A nanobody against a lactococcin 972 family bacteriocin

The target is a lactococcin 972 family bacteriocin from Agathobacter rectalis.

Target sequence: MMGLKGKLGTALLSASMLGMLIGTPVQAASSVSGKINSSTCSGSVSYAYAPGGACNGIQAKTIFGNGGTLKVKATVYYKVNGKSYTNQASDSSRGGGVSAIARNKDFGNVYGGTGWHYIKSGAYTWENNTKIGTTW

Starting nanobody, numbered sequentially: EVQLVESGGGLVQPGGSLRLSCVGSGRTSSIYGWGWYRQAPGQEPEFLARISRSGITQYADSVKGRFTISRDLAKSTVYLQMDYLKPEDTAVYYCNAFIDGSVKDAWGQGTQVTVSS

Here is the predicted structure of the unmutated complex.
């Protein structure tokens, strides 16, 4: 859980996933996949853009085609006048996919984001996190 | 669920002024900002100005000093004041609204501005 480590503005990598291996953020670590009872599931996080190309949020998605209870939470990290802020959005679905988008306010400059992903399908539970940009 | 309607476009002579309005309806409390764009035939859309709910503004360099964005939260309306208009300002002008929690912005259908020399 990234929100507690040195406040949200610290923008740390997940402690165990990326920074231990190479010391630099892995931008492509914006997705994770796994299996629930041999079927593939996944989570992803990405930048969202306005027409004209300005980043206007962080979108996170949770996907499992067999369905169940799927949840997602997106967190955006951004700066307004040099000061760091966060915002979050979440959603849930009983279908095969769900997404949410967290918006930067006051036209702040997005510097990163995270996704939290959760699937409960029968007796099985899958939970994971995704990251893009700088979130420490 | 948020609808936007632009108005105030029309024909104006070079050096003249126009004020565009964009009235929102529906769940307007979810809007956290507004923008104005324009598009001339055969060209890409061009950003002009945006304003946040708290009143922070940003302008494209091409219109800074000539265009002023403002909003009236009580009327769910955003305005674009356009001064010192030039023939190259001729385009369809669009407003949009940035919706908290939504993957899509709301867009108006546009209003034509023609600056004839």
């Amino acid at each position: 859980m990234m929100g507690l480590k040195g406040k949200l503005g610290t923008a740390l990598l997940s402690a165990s996933m990326l920074g231990m291996l190479i010391g630099t953020p892995v931008q492509a670590a914006s997705s994770v996949s796994g299996k629930i009872n041999s079927s593939t599931c996944s989570g992803s996080v990405s930048y969202a853009y306005a027409p004209g190309g300005a980043c206007n949020g962080i979108q996170a998605k949770t996907i499992f085609g067999n369905g169940g209870t799927l949840k997602v939470k997106a967190t955006v990290y951004y700066k307004v006048n040099g000061k760091s802020y966060t915002n979050q959005a979440s959603d849930s679905s009983r279908g095969g996919g769900v997404s949410a988008i967290a918006r930067n306010k006051d036209f702040g400059n997005v510097y990163g984001g995270t996704g939290w992903h959760y699937i409960k399908s029968g007796a099985y539970t899958w939970e994971n996190n995704t990251k893009i940009g700088t979130t420490w | 669920e948020v609808q936007l309607v632009e108005s105030g476009g029309g024909l104006v002579q070079p050096g003249g002024s126009l004020r565009l309005s964009c009235v929102g309806s529906g769940r307007t409390s979810s809007i956290y900002g507004w923008g104005w764009y324009r598009q001339a035939p055969g060209q890409e859309p061009e950003f002009l100005a945006r304003i946040s709910r708290s009143g922070i503004t940003q302008y494209a360099d091409s219109v800074k000093g000539r265009f002023t964005i403002s909003r009236d939260l009580a009327k769910s309306t955003v305005y674009l004041q356009m001064d010192y208009l030039k023939p190259e300002d001729t385009a369809v002008y669009y407003c949009n609204a940035f919706i908290d929690g939504s993957v899509k912005d709301a867009w108006g259908q546009g209003t034509q501005v023609t600056v004839s020399s």

All structures here are predicted, and the effect of each mutation is inferred from how the modelled interface scores, not from measurement.

1. Ser54→Asp, in CDR2, underperforms in silico. The serine hydrogen-bonds to Asp106 in a target loop, whereas the mutant cannot be placed on the target with confidence. Swapping a hydroxyl for a carboxylate beside another carboxylate is plausibly unfavorable. The starting design remains the parent sequence.

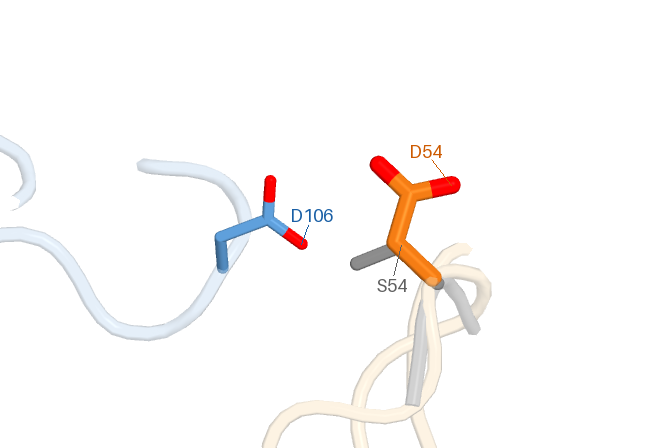
Ser54→Asp beside target Asp106, with the old side chain gray, the new one orange and target residues blue. The close-ups each come from a single predicted structure, whose polar contacts are dashed; the text follows the consensus of the predictions, so the two can differ.

2. Asp100→Asn and Ser102→Thr, both in CDR3, give a large predicted gain and are carried forward. Asp100 forms a salt bridge with target Lys105; Asn100 instead hydrogen-bonds to target Asn87 and the backbones of Gln88 and Arg103, and packs against Arg103. An amide can donate as well as accept hydrogen bonds, which may suit this spot. Thr102 loses the serine's backbone hydrogen bond to target Arg103 and only grazes that residue and Ile101. Three more hydrogen bonds appear, from binder Tyr32 to Asn87, from the binder's Ile99 backbone to Arg103, and between the main chains of binder Gly101 and target Ile101. This pair alone cannot tell us how to divide the credit.

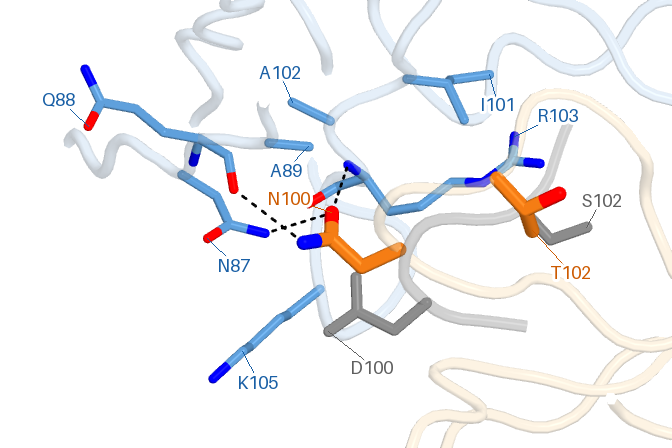
Asp100→Asn and Ser102→Thr with target Asn87, Gln88, Ile101, Arg103 and Lys105.

3. With Ile51→Met in CDR2 and Gly101→Ser in CDR3, the modelled interaction gets weaker. Both isoleucine and methionine only brush target Phe107, and Ser101 keeps the main-chain hydrogen bond to target Ile101. Binder Ile56 loses its packing on Phe107, but neither mutation can be singled out as the cause. Both are dropped.

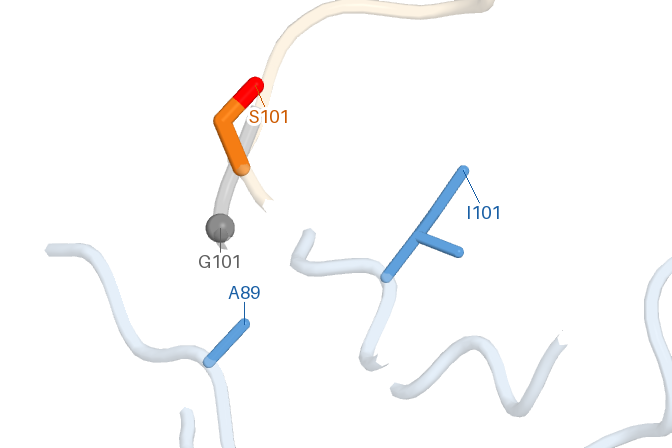
Gly101→Ser near target Ala89 and Ile101.

4. Tyr32→Arg in CDR1, together with Gly101→Glu, is far inferior by the score. In the parent sequence, Tyr32 hydrogen-bonds to target Asn87 and lies against Arg103 and Lys105, while Gly101 pairs with the target backbone. The mutant has no reliable docked position. Arginine beside two basic residues could be responsible, as could a long side chain in place of glycine, and neither is kept.

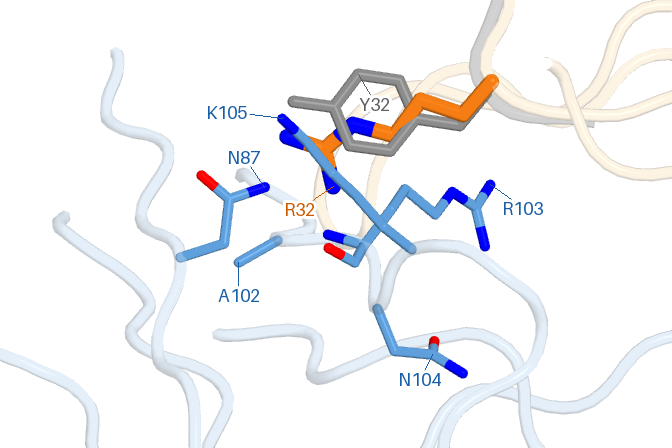
Tyr32→Arg, overlaid on the parent sequence's pose, near target Asn87, Arg103 and Lys105.

5. Gly101→His on its own is predicted to impair binding severely. The main-chain bond to target Ile101 disappears, and the histidine makes only glancing contact with Ala89, Ser90 and Ile101. Farther away, binder Tyr37 loses its hydrogen bond to the backbone of target Pro51, and binder Ile56 comes off Phe107. Glycine probably lets CDR3 lie close to the target strand. That would fit the serine and glutamate mutants too, although each carried a second mutation. Gly101 stays.

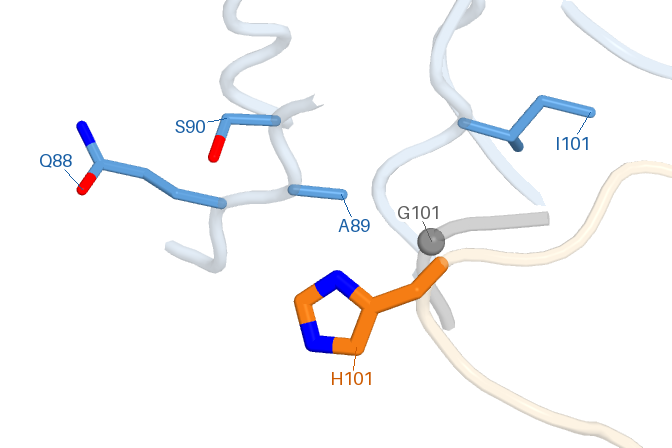
Gly101→His among target Gln88, Ala89, Ser90 and Ile101.

6. Ser54→Asp, now on the parent sequence containing Asn100 and Thr102, leaves the score essentially unchanged. The aspartate rests against target Asp106, replacing a hydrogen bond with a close approach of like charges. The revised CDR3 may make the complex more tolerant of this, but aspartate offers no advantage in either background, so serine is retained.

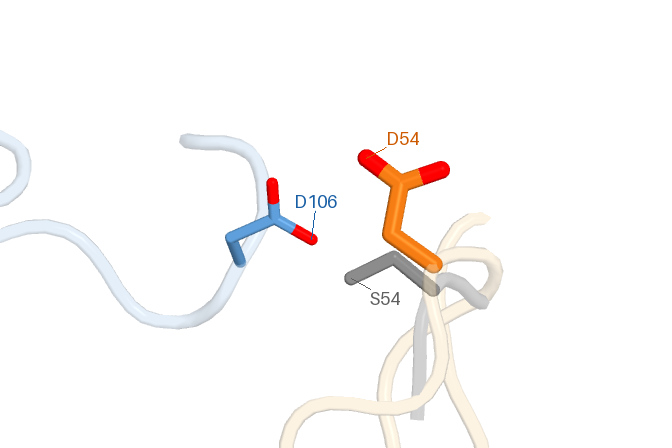
Ser54→Asp next to target Asp106.

7. Arg50→Glu in CDR2 and Asn100→Val bring a large predicted loss. Arg50 normally packs on target Phe107, and Asn100 bonds to Asn87, Gln88 and Arg103; with both replaced, no dependable complex emerges. Glutamate is a poorer partner for an aromatic ring, and valine's side chain cannot form hydrogen bonds. Either might account for the result, and both are discarded.

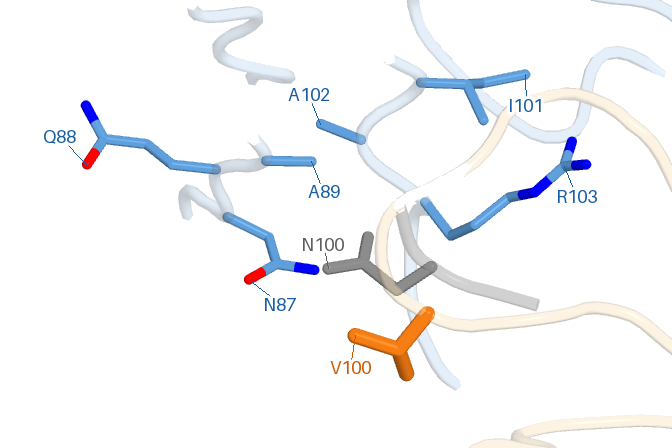
Asn100→Val, superposed on the parent sequence's pose, with target Asn87, Gln88 and Arg103.

8. Asn100→Ile alone underperforms badly in silico. Where asparagine ties together target Asn87 and the backbones of Gln88 and Arg103, the isoleucine mutant yields no trustworthy pose. A branched hydrocarbon would leave those polar groups without their partner, which could also apply to the preceding valine. The parent sequence is unchanged.

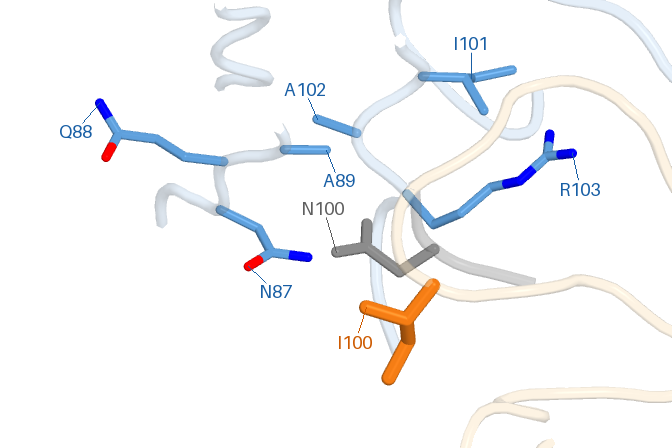
Asn100→Ile, placed on the parent sequence's pose, near target Asn87, Gln88 and Arg103.

9. Phe98→Trp, in CDR3, is predicted to improve binding. Both rings pack against target Arg103 and Phe107, but the larger indole presumably offers more surface to the arginine and the aromatic ring. The neighbors adjust: a backbone hydrogen bond to Arg103 now comes from binder Thr102 instead of Ile99, and Asn100 keeps its hydrogen bonds while no longer packing on Arg103. This mutant becomes the parent sequence.

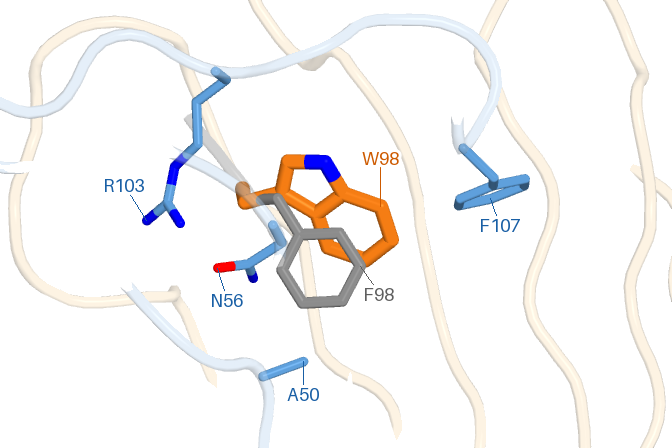
Phe98→Trp with target Ala50, Asn56, Arg103 and Phe107.

10. Asn100→Asp, which restores the starting residue, makes the modelled interaction much weaker. Asparagine's bonds to target Asn87, Gln88 and Arg103 give way to an uncertain pose. The two side chains are nearly the same shape, but aspartate cannot donate a hydrogen bond to a backbone carbonyl. Together with the valine and isoleucine results, this suggests that the amide itself matters, and that Asn100 contributed much of the gain from the second mutant. Asparagine is kept.

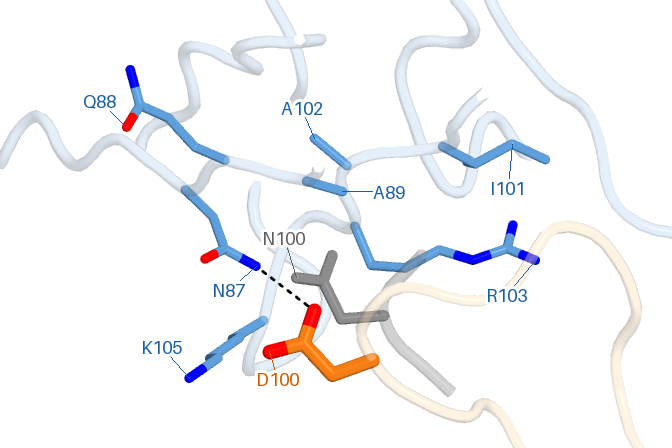
Asn100→Asp with target Asn87, Gln88, Arg103 and Lys105.

11. Val103→Ser, in CDR3, scores about level with the parent sequence. Serine sits against target Ile101 as valine does, although binder Thr102 loses its backbone hydrogen bond to target Arg103. A small polar residue is apparently tolerated here, but with no gain the valine stays.

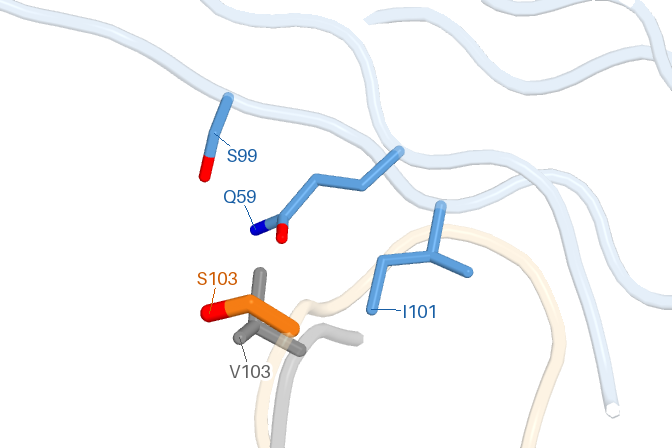
Val103→Ser near target Gln59, Ser99 and Ile101.

12. Arg50→Val combined with Val103→Ile is markedly inferior by the score. Val50 still packs on target Phe107, Ile103 reaches Ser99 as well as Ile101, and binder Asn100 regains its packing on target Arg103. These contacts do not explain the loss. Giving up a possible cation–π interaction at position 50 or adding bulk at 103 might, but the two cannot be separated, and neither is carried forward.

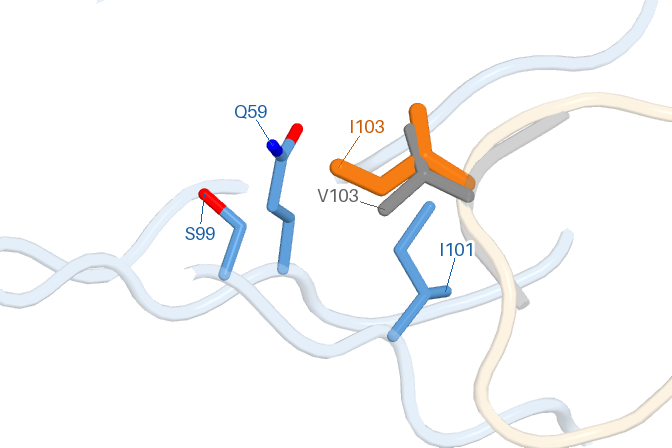
Val103→Ile near target Gln59, Ser99 and Ile101, with the previous binder overlaid on the new pose.

13. Tyr32→Arg, this time alone, produces a large predicted loss. The tyrosine's hydrogen bond to target Asn87 and its packing on Arg103 and Lys105 are gone, and the arginine finds no consistent partner, though binder Asn100 again packs on Arg103. Repulsion from the two basic target residues is a reasonable inference and would fit the earlier double mutant. The mutation is dropped.

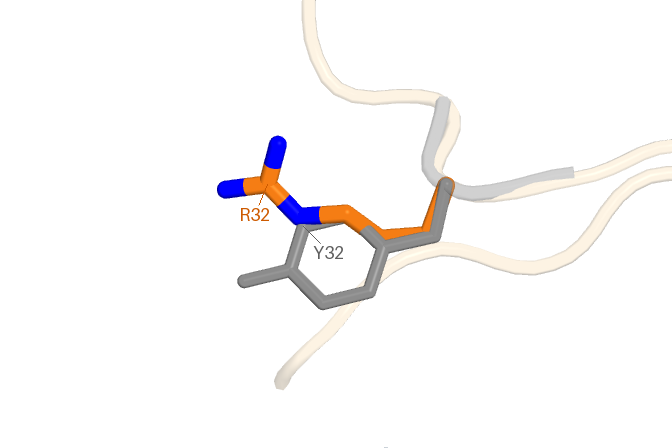
Tyr32→Arg, with the previous binder overlaid on the new pose and no target residue near enough to draw.

14. Val103→Leu is predicted to impair binding sharply. Valine packs on target Ile101, whereas leucine only skims Gln59, Ile101 and Arg103. Binder Ile99 and Asn100 recover their contacts with target Arg103, without rescuing the mutant. Since serine is tolerated and both mutants with a larger residue fare poorly, size seems more important here than hydrophobicity. Valine is retained.

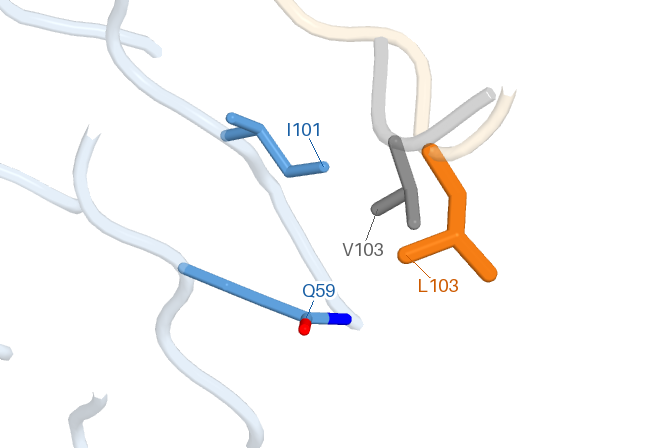
Val103→Leu beside target Gln59 and Ile101, with the previous binder superposed on the new pose.

15. Tyr32→Asp outperforms the parent sequence in silico and is kept. The aspartate gives up the hydrogen bond to target Asn87 and has only marginal contact with Arg103 and Lys105, while binder Val103 gains packing on target Ser99. Direct contacts hardly account for the gain. Longer-range attraction to the basic patch is plausible, given how poorly arginine does here, but Asp32 forms no salt bridge in the model.

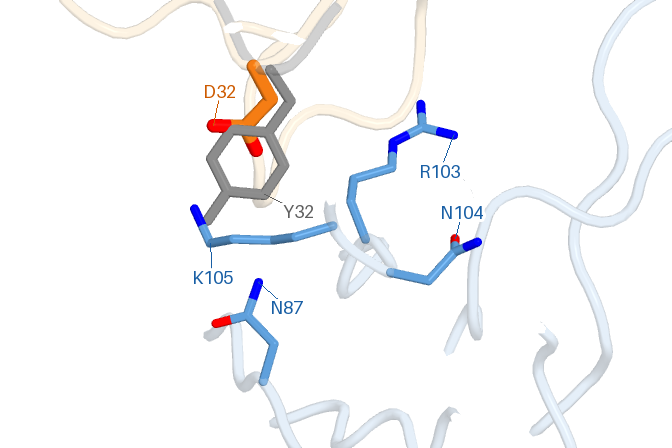
Tyr32→Asp near target Asn87, Arg103, Asn104 and Lys105.

The best design overall carries Tyr32→Asp, Phe98→Trp, Asp100→Asn and Ser102→Thr. It is far superior to the starting nanobody by the score, and its interface is predicted with confidence.

Final sequence: EVQLVESGGGLVQPGGSLRLSCVGSGRTSSIDGWGWYRQAPGQEPEFLARISRSGITQYADSVKGRFTISRDLAKSTVYLQMDYLKPEDTAVYYCNAWINGTVKDAWGQGTQVTVSS

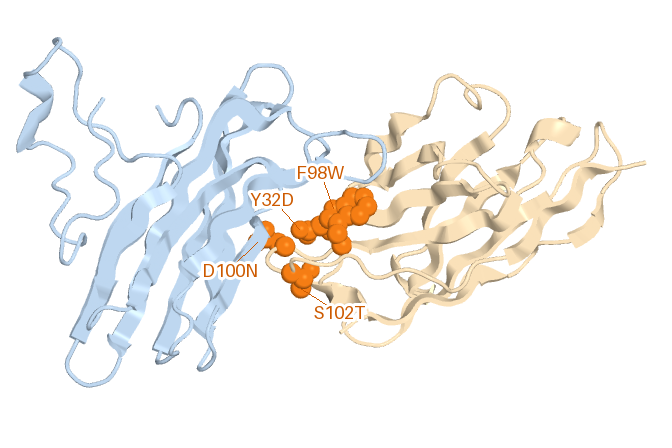
The final complex, with the target pale blue, the binder pale orange and side chains that differ from the start as orange spheres.

The predictions favor a CDR3 that fits closely along the target's Ser99–Arg103 stretch. It needs an amide at binder position 100 to bond with target Asn87 and the Gln88 and Arg103 backbones, glycine at 101 for main-chain pairing with target Ile101, and a small residue such as valine at 103. Target Arg103 is a hub, also meeting the binder's Trp98 ring, its Thr102 backbone and, through a salt bridge, its Asp105. Tryptophan is preferred to phenylalanine at 98, and aspartate to tyrosine at 32, near the target's basic patch.

Around this core, binder Arg50, Ser52, Ile56, Gln58 and Trp98 pack on target Phe107, the hydroxyls of Ser52 and Ser54 bond to target Asp106, and framework Tyr37 and Trp107 hold target Pro51. Most of these were never varied, so their importance is inferred from the model alone. The predictions argue against arginine at binder position 32, hydrophobic or acidic residues at 100, and added bulk at 101 or 103. Aspartate at 54 is neutral at best, and Arg50 is prudently kept, although it was only ever replaced alongside another mutation.